# Substitutions in a nanobody against SsgA

The target is the sporulation protein SsgA from Streptomyces.

Target sequence: MAYHLDKSLDMELVLAPDEHVTVPASLRYGSDDPYAVTFAFHTGTEAPVTWTFARDLLADGVLRPTGDGDIRLWPSGAGHGMVLNLALSSPAGRARLAAPLRVVTDWLTHTYHLVPAGRETDDLDVEAELCRLLHGAG

Starting nanobody, numbered sequentially along the chain: QVQLQESGGGLVQPGGSLRLSCAASGFNIDDYVISWVRQAPGEGREWVSSILSLFGLIYYADSVKGRFTIARDNVKNTLYLLMDSLKSDDTAVYYCARIDDPDGGISWGQGTQVTVSS

Computed backbone of the complex, before any changes:
């Protein structure tokens, strides 16, 4: 059985110098694809725009500038104003967004509680770990 | 070399129309977030409109909604701002701007003057 950890958040999409618009988004993780995370951007159309990439890349990006090709990540700011920046690139175009760093980091930590690093292919007791997350769910 | 060149500005009476152009070279405009930004004399920059291919989205500032239309022609690699029902408050230098990747910097054109005066 596959288990999922999904988190809704607001992200800021860069339109121009000092101009942003809020885009509702979701962070998605499933134990059936344990090496990957998905950011889903809810732009008002029937289907969200999705971006799937390595969980380990996100783990690096919340700490330091990282990425290549079609996604780059880096933290910026201070204190409660810290954000994770995303620079997305594809044949369909480019965009730059920011997410609250604390929200992404907390959610990412929960994904590693569900499926620990280095244990992605193991037969883990996912039911016991999900139980623990539900009792501590915020 | 990345370049943006605005044109189509001029003097127009209130209620009139203009079409601004931003010719791009050195990059494909469909690949980037491209925006119109204006600056009136003695004031800061004011964002006007953006077009984002990745998300299929178009945004307008409240002050121009219903009067201005952003459009692009990928064959000519040119961005347009179609301005209708112009008011004196629309008097400004109009710039097109590209959100640069990966550093998040901005590439600016030289601007084109729009003057709305009776």
């Amino acid at each position: 059985m596959a288990y999922h950890l999904d988190k809704s958040l607001d992200m800021e999409l860069v339109l121009a110098p000092d101009e942003h618009v809020t885009v509702p988004a979701s962070l998605r993780y499933g134990s059936d694809d344990p090496y990957a995370v998905t950011f889903a951007f809810h732009t008002g159309t029937e289907a969200p725009v999705t971006w799937t990439f390595a969980r380990d890349l996100l783990a690096d990006g919340v700490l330091r500038p990282t990425g290549d090709g079609d996604i780059r990540l880096w933290p910026s700011g201070a204190g409660h104003g810290m954000v994770l920046n995303l620079a997305l690139s594809s044949p369909a175009g480019r965009a730059r967004l920011a997410a609250p760093l604390r929200v992404v980091t907390d959610w990412l930590t929960h994904t590693y509680h569900l499926v620990p690093a280095g244990r992605e292919t193991d037969d883990l007791d996912v039911e016991a770990e999900l139980c623990r997350l539900l009792h501590g769910a915020g | 070399q990345v370049q943006l060149q605005e044109s189509g500005g001029g003097l127009v009476q209130p209620g009139g129309s203009l079409r601004l152009s931003c010719a791009a070279s050195g990059f494909n405009i469909d690949d980037y977030v491209i925006s119109w930004v204006r600056q009136a004399p003695g004031e800061g920059r004011e964002w006007v409109s953006s077009i984002l291919s990745l998300f299929g989205l178009i945004y307008y500032a409240d002050s121009v909604k219903g009067r201005f239309t952003i459009a692009r022609d990928n064959v000519k690699n040119t961005l347009y701002l179609l301005m209708d029902s112009l008011k004196s408050d629309d008097t400004a230098v109009y710039y097109c701007a590209r959100i640069d990747d990966p550093d998040g910097g901005i590439s600016w054109g030289q601007g084109t003057q729009v003057t709305v005066s009776s």

Every structure and binding effect described here is a computational prediction, not a measurement.

## 1. Position 31

The first mutant has glutamine in place of Asp31, a CDR1 residue with a backbone-to-backbone hydrogen bond to target Arg94. The prediction flags it as probably tighter than the starting design, and it becomes the incumbent.

Gln31 keeps that bond, while binder Leu54 loses one to target Ala92. These contacts do not explain the gain.

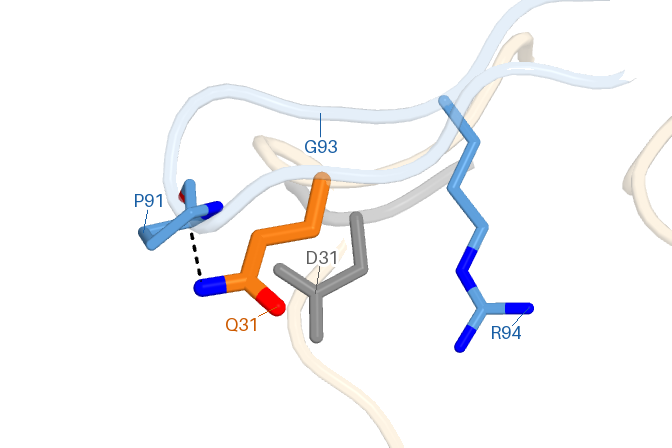
Glutamine (orange) in place of Asp31 (gray), with target Pro91, Gly93 and Arg94 (blue). Only one of the repeated predictions is pictured each time, with dashes for its possible hydrogen bonds; the discussion ignores those that don't recur across predictions.

## 2. Position 55

Serine goes in place of Phe55 in CDR2, whose ring lies against target Leu13, Phe41, Thr43, Val49, Ala95 and Leu97. With serine introduced, predicted affinity falls sharply, and Phe55 stays.

Ser55 hydrogen-bonds to target Thr43, probably poor compensation for vacating a largely hydrophobic pocket.

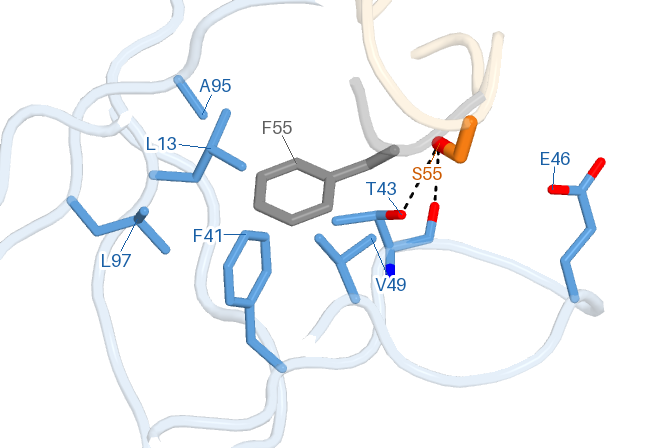
Serine in place of Phe55, with target Leu13, Phe41, Thr43 and Val49.

## 3. Position 50

This mutant has valine in place of Ser50, a CDR2 residue that touches target Leu15 and hydrogen-bonds to its backbone. Compared with the incumbent, it shows a large loss of predicted affinity and is dropped.

It cannot be placed reliably on the target. Valine lacks the hydroxyl for that bond, and its branch may crowd the site.

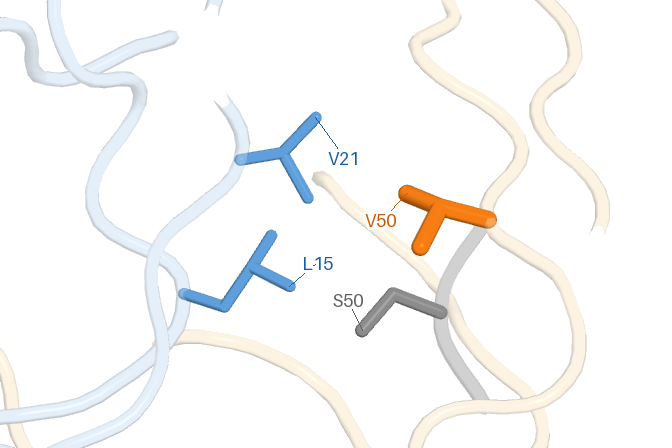
Valine in place of Ser50, with target Leu15 and Val21.

## 4. Position 101

CDR3 receives isoleucine in place of Asp101, which only grazes target Arg94. The mutant is flagged as probably indistinguishable from the incumbent in predicted binding, so Asp101 stays.

Ile101 rests on target Ala87, Arg94, Ala95 and Arg96. The added packing may merely offset the loss of a negative charge near two arginines.

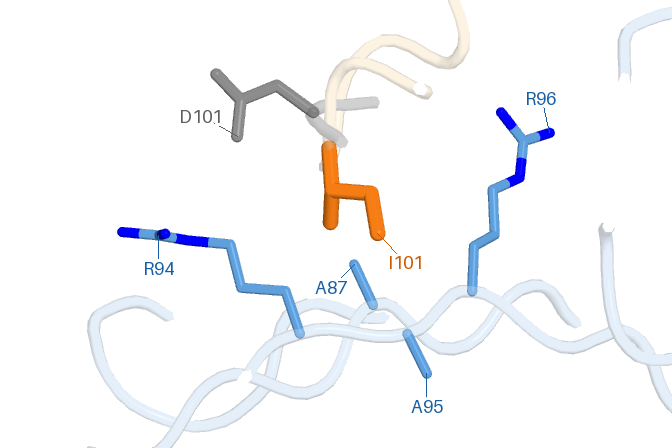
Isoleucine in place of Asp101, with target Ala87, Arg94, Ala95 and Arg96.

## 5. Positions 31 and 54

Phenylalanine in place of Gln31 comes with isoleucine in place of Leu54. Gln31 bonds to the backbone of target Arg94, and Leu54, in CDR2, contacts target Trp51, Leu88, Gly93 and Arg94. With both introduced, computed affinity falls, and neither is kept.

Phe31 trades its hydrogen bond for contact with target Pro91. Ile54 keeps leucine's partners, adding target Ala95 and a backbone bond to Ala92. Either substitution could be responsible.

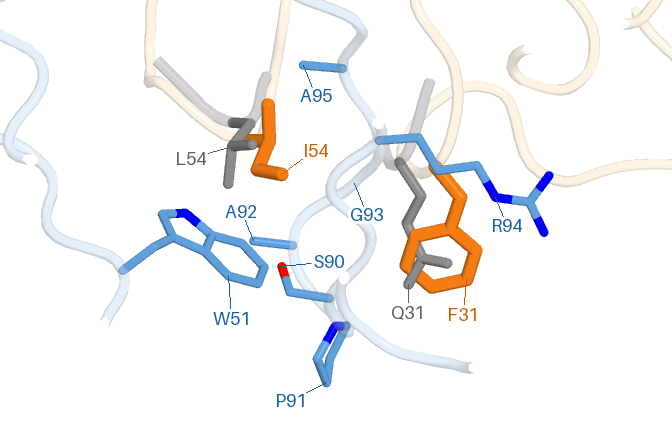
Phenylalanine in place of Gln31 and isoleucine in place of Leu54, with target Trp51, Pro91 and Arg94.

## 6. Position 52

Proline goes in place of Leu52, which reaches from CDR2 to target Leu13 and Leu15. Against the incumbent, this binder shows a large loss of modelled affinity and is set aside.

Pro52 retains only target Leu13, and binder Gln31 loses its backbone bond to target Arg94. Proline's shorter reach and constrained backbone may both contribute.

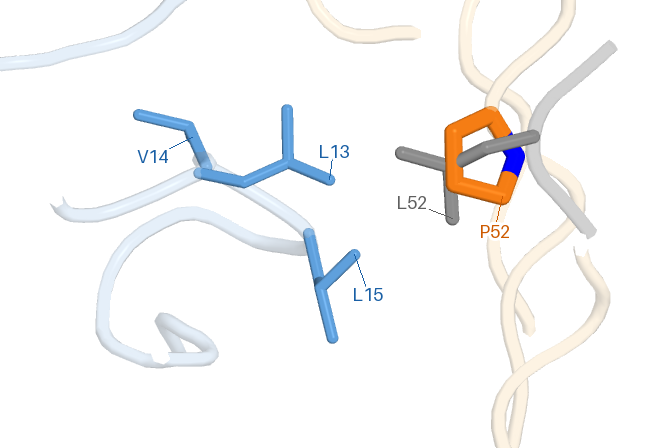
Proline in place of Leu52, with target Leu13, Val14 and Leu15.

## 7. Position 102

The substitution is tyrosine in place of Pro102, a CDR3 residue resting on target Trp74 and Ala87. The prediction flags it as probably level with the incumbent, and proline remains.

Tyr102 contacts target Arg72 instead, while binder Asp101 settles against target Arg94, apparently an even exchange.

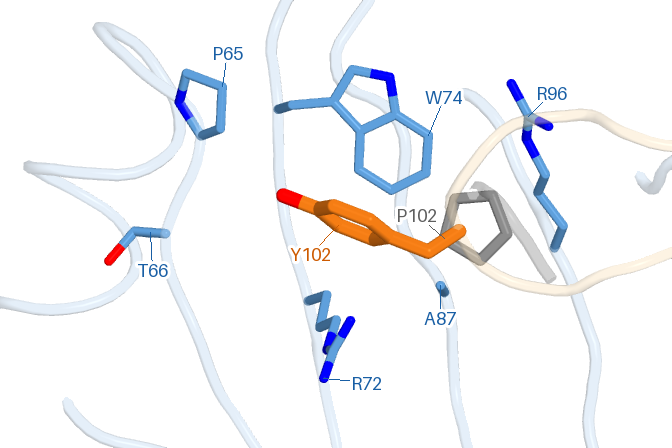
Tyrosine in place of Pro102, with target Arg72, Trp74 and Ala87.

## 8. Position 59

CDR2 takes glycine in place of Tyr59, whose side chain covers target Leu15 and Val21. With glycine introduced, expected affinity drops steeply, so Tyr59 stays.

No dependable model of the complex emerges. Removing the ring plausibly leaves this hydrophobic patch uncovered, and glycine may also loosen the binder's backbone.

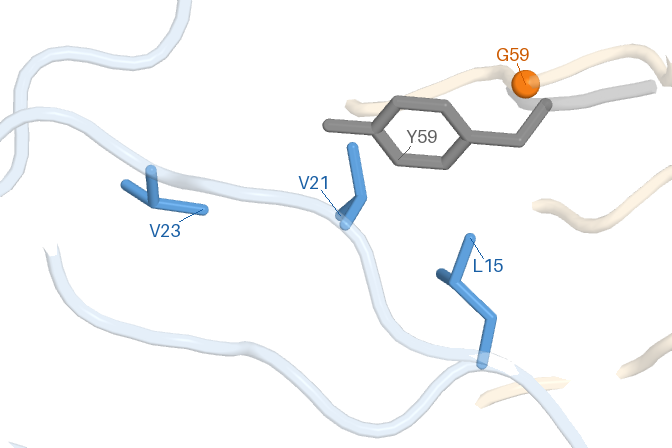
Glycine in place of Tyr59, with target Leu15, Val21 and Val23.

## 9. Positions 52 and 99

This mutant has isoleucine in place of Leu52 and, in CDR3, leucine in place of Ile99. Leu52 touches target Leu13 and Leu15, and Ile99 touches target Leu15 and Ala16. Compared with the incumbent, it shows a gain in predicted affinity, and both substitutions carry forward.

Ile52 keeps the same partners, while Leu99 shifts to target Val14 and Arg96. Binder Tyr59 also reaches target Leu13, and binder Gln31 adds a hydrogen bond to target Arg94. The altered branching may improve the fit, but neither substitution can be credited alone.

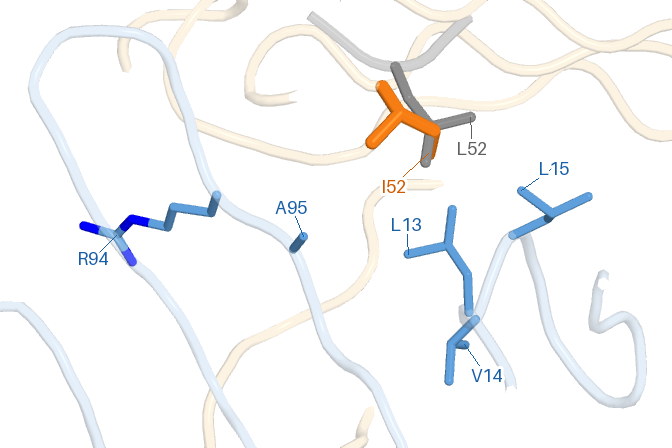
Isoleucine in place of Leu52, with target Leu13, Val14 and Leu15.

## 10. Position 28

Threonine goes in place of Asn28, a CDR1 residue with no lasting target contact. Predicted binding is flagged as probably unchanged, and the incumbent stands.

Thr28 makes no lasting contact either, which likely accounts for the result.

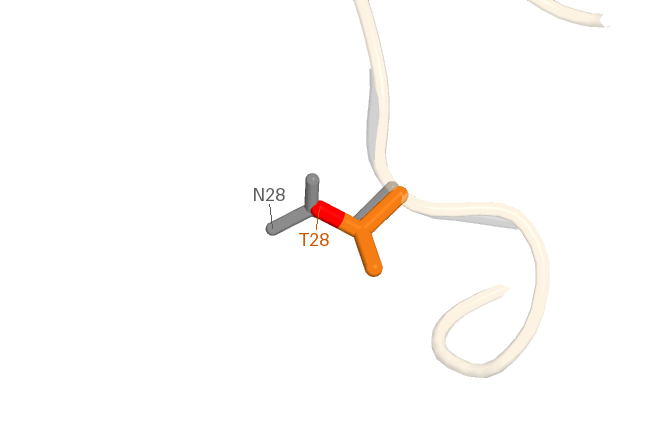
Threonine in place of Asn28, with no target residue near enough to draw.

## 11. Position 55

Tyrosine in place of Phe55 adds a hydroxyl to the ring that fills the target pocket around Leu13, Phe41 and Leu97. With it introduced, predicted affinity falls sharply, and the mutant is dropped.

Tyr55 keeps only target Val49, and binder Tyr32 loses its hydrogen bond to target Arg94. The pocket probably cannot accommodate the longer, polar tip.

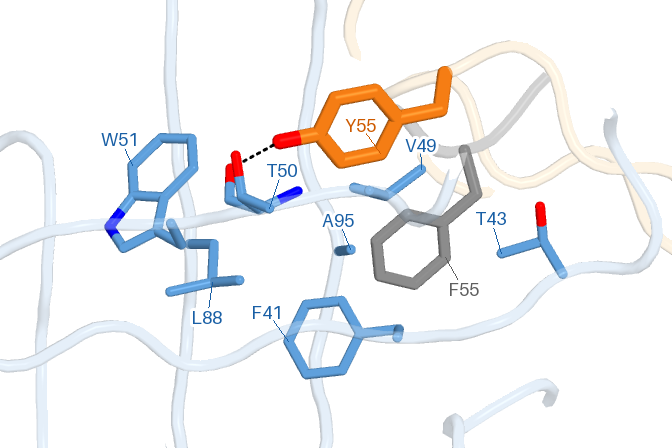
Tyrosine in place of Phe55, with target Phe41, Thr43, Val49 and Trp51.

## 12. Positions 55 and 104

Leucine in place of the pocket-filling Phe55 accompanies leucine in place of Gly104, a CDR3 residue that brushes target Arg96. Relative to the incumbent, the mutant shows a loss of computed affinity and is not kept.

Leu55 reaches only target Leu13, Phe41 and Val49, while Leu104 lies against target Arg96. Binder Ser50 loses its hydrogen bond, and framework Trp47 and Trp108 lose some packing. An underfilled pocket is plausible, though the two effects are not separated.

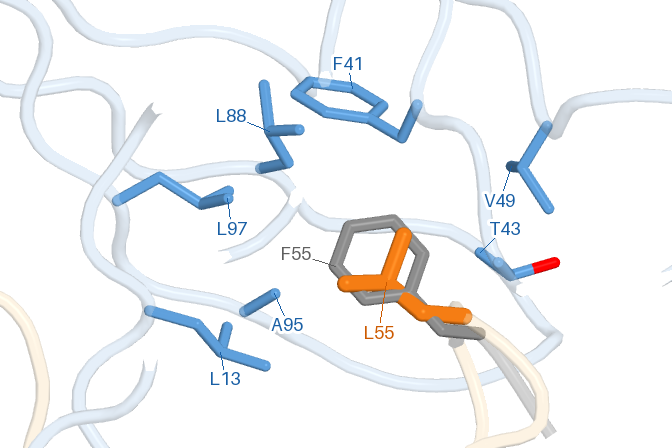
Leucine in place of Phe55, with target Leu13, Phe41, Val49 and Leu97.

## 13. Positions 32 and 55

Arginine goes in place of Tyr32, and valine in place of Phe55. Tyr32, in CDR1, leans on and hydrogen-bonds to target Arg94, while Phe55 occupies the pocket. The prediction flags the pair as probably far looser than the incumbent, which stands.

Arg32 puts a positive charge beside target Arg94, and Val55 scarcely reaches the pocket walls. Repulsion and lost packing could both contribute.

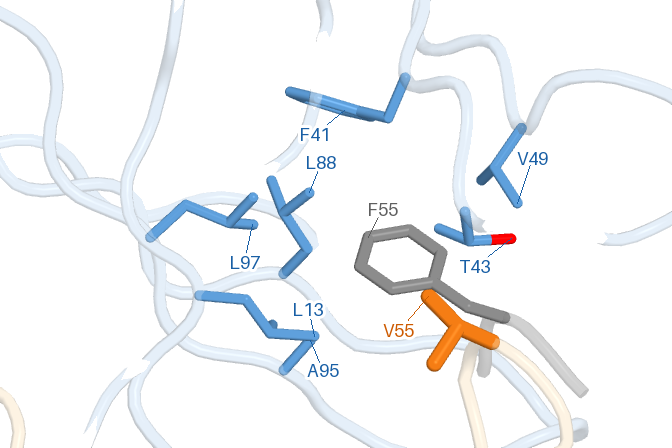
Valine in place of Phe55, with target Leu13, Thr43 and Val49.

## 14. Position 35

CDR1 receives tyrosine in place of Ser35, which hydrogen-bonds to the backbone of target Leu15. With tyrosine introduced, predicted affinity rises, and this mutant becomes the incumbent.

Tyr35 gives up the bond and lies against target Ala16 and Pro17. Binder Leu99 gains contact with that proline as binder Trp108 loses it. Covering this nonpolar surface seems worth more than the hydrogen bond.

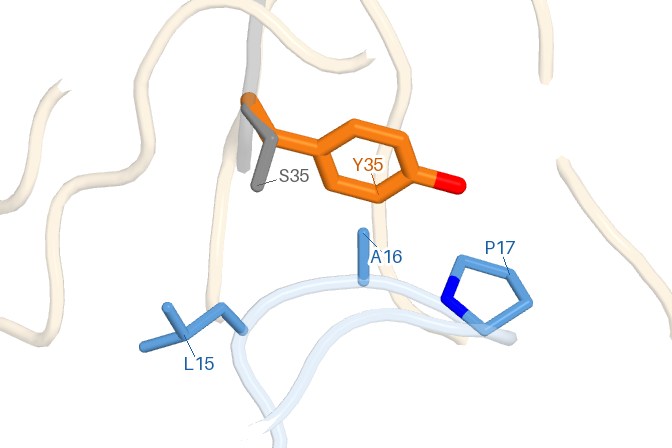
Tyrosine in place of Ser35, with target Leu15, Ala16 and Pro17.

## 15. Position 35

Leucine goes in place of Tyr35, which covers target Ala16 and Pro17. Compared with the incumbent, this binder shows essentially no change in predicted affinity, and tyrosine stays.

Leu35 touches only target Ala16, and binder Leu99 loses contact with target Val14 and Pro17. Nonpolar bulk at position 35 may suffice without an aromatic ring.

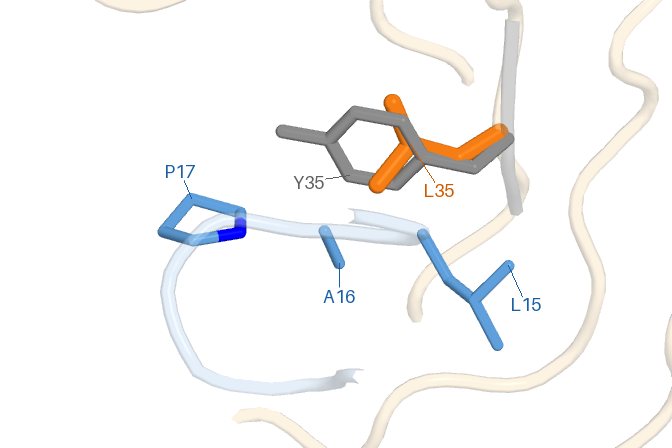
Leucine in place of Tyr35, with target Leu15, Ala16 and Pro17.

## 16. Positions 54 and 99

This mutant has histidine in place of Leu54 and glutamine in place of Leu99. Leu54 contacts target Trp51, Leu88 and Ala92 through Ala95, and Leu99 contacts target Val14 and Pro17. The prediction flags it as probably looser than the incumbent, so both leucines remain.

His54 hydrogen-bonds to target Trp51, Ser90, Ala92 and Gly93 but loses Leu88, while Gln99 hardly meets the target. The new bonds may not repay lost hydrophobic packing, though each substitution's share is unknown.

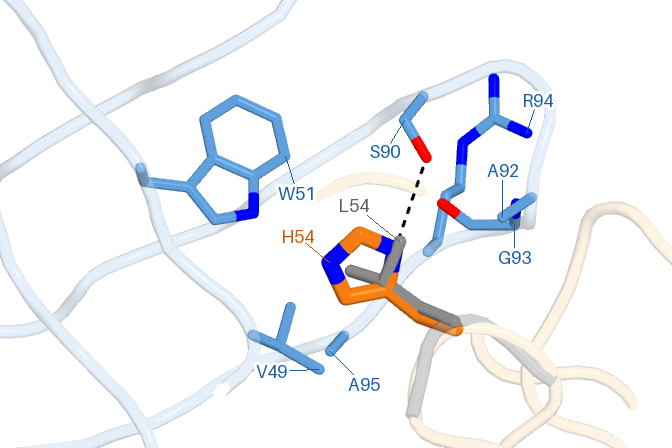
Histidine in place of Leu54, with target Trp51, Ser90, Ala92 and Gly93.

## 17. Positions 35 and 99

Serine in place of Tyr35 comes with valine in place of Leu99. Together the old residues cover target Val14, Ala16 and Pro17. With the pair introduced, modelled affinity falls, and the incumbent stands.

Ser35 regains its bond to target Leu15, while Val99 makes only glancing contact. Undoing the substitution from mutant 14 could explain the loss, leaving valine's part uncertain.

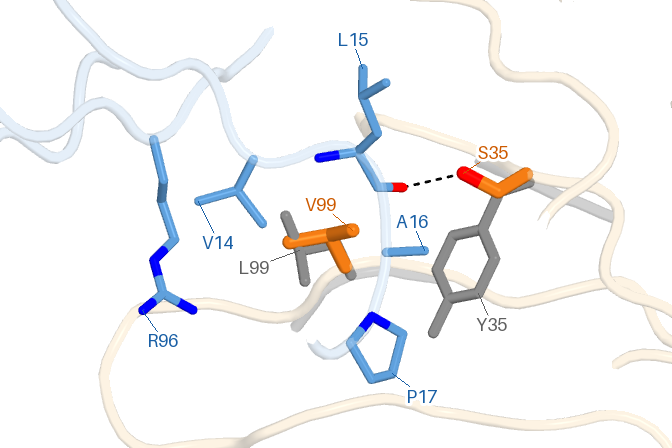
Serine in place of Tyr35 and valine in place of Leu99, with target Val14, Leu15, Ala16 and Pro17.

## 18. Positions 35 and 54

Leucine goes in place of Tyr35, and glycine in place of Leu54. Tyr35 covers target Ala16 and Pro17, while Leu54 sits among target Trp51, Leu88 and Ala92 through Ala95. Against the incumbent, the mutant shows a loss of predicted affinity and is dropped.

Leu35 again touches only target Ala16, and Gly54 makes just a backbone bond to target Arg94. Since Leu35 alone is about neutral, the missing Leu54 side chain is the likely cause.

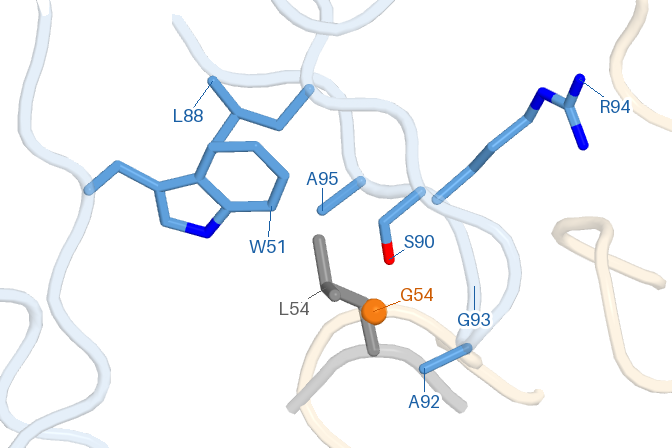
Glycine in place of Leu54, with target Trp51, Leu88 and Arg94.

## The resulting design

The best design is mutant 14, carrying Gln31, Tyr35, Ile52 and Leu99. It is predicted to bind far better than the start, with a confidently modelled interface.

Final sequence: QVQLQESGGGLVQPGGSLRLSCAASGFNIDQYVIYWVRQAPGEGREWVSSIISLFGLIYYADSVKGRFTIARDNVKNTLYLLMDSLKSDDTAVYYCARLDDPDGGISWGQGTQVTVSS

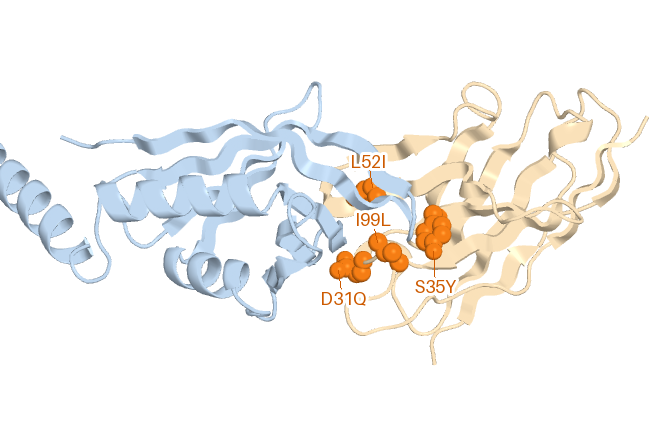
The final complex, with the target pale blue, the binder pale orange and the substituted side chains as orange spheres.

## What SsgA wants from a binder

The predictions favor closely fitted hydrophobic side chains, especially in CDR2. Binder Phe55 suits the target pocket around Leu13, Phe41 and Leu97, and binder Leu54 suits the surface at target Trp51 and Leu88. Around target Leu15, they favor an aliphatic residue at binder position 52, the ring of Tyr59 and the small hydroxyl side chain of Ser50. Tyrosine or leucine serves at position 35, and Leu99 is favored in combination with Ile52.

The favored polar contacts center on the target's arginines. Binder Gln31 hydrogen-bonds to target Arg94, and the final model has salt bridges from binder Asp101 and Asp103 to target Arg94 and Arg72 respectively, though neither bridge is shown to be necessary.

The predictions argue against serine or tyrosine at binder position 55, valine at 50, proline at 52 and glycine at 54 or 59. Smaller aliphatic residues at 55, polar ones at 54 and 99, and arginine at 32 also look unfavorable, but only on the evidence of paired substitutions.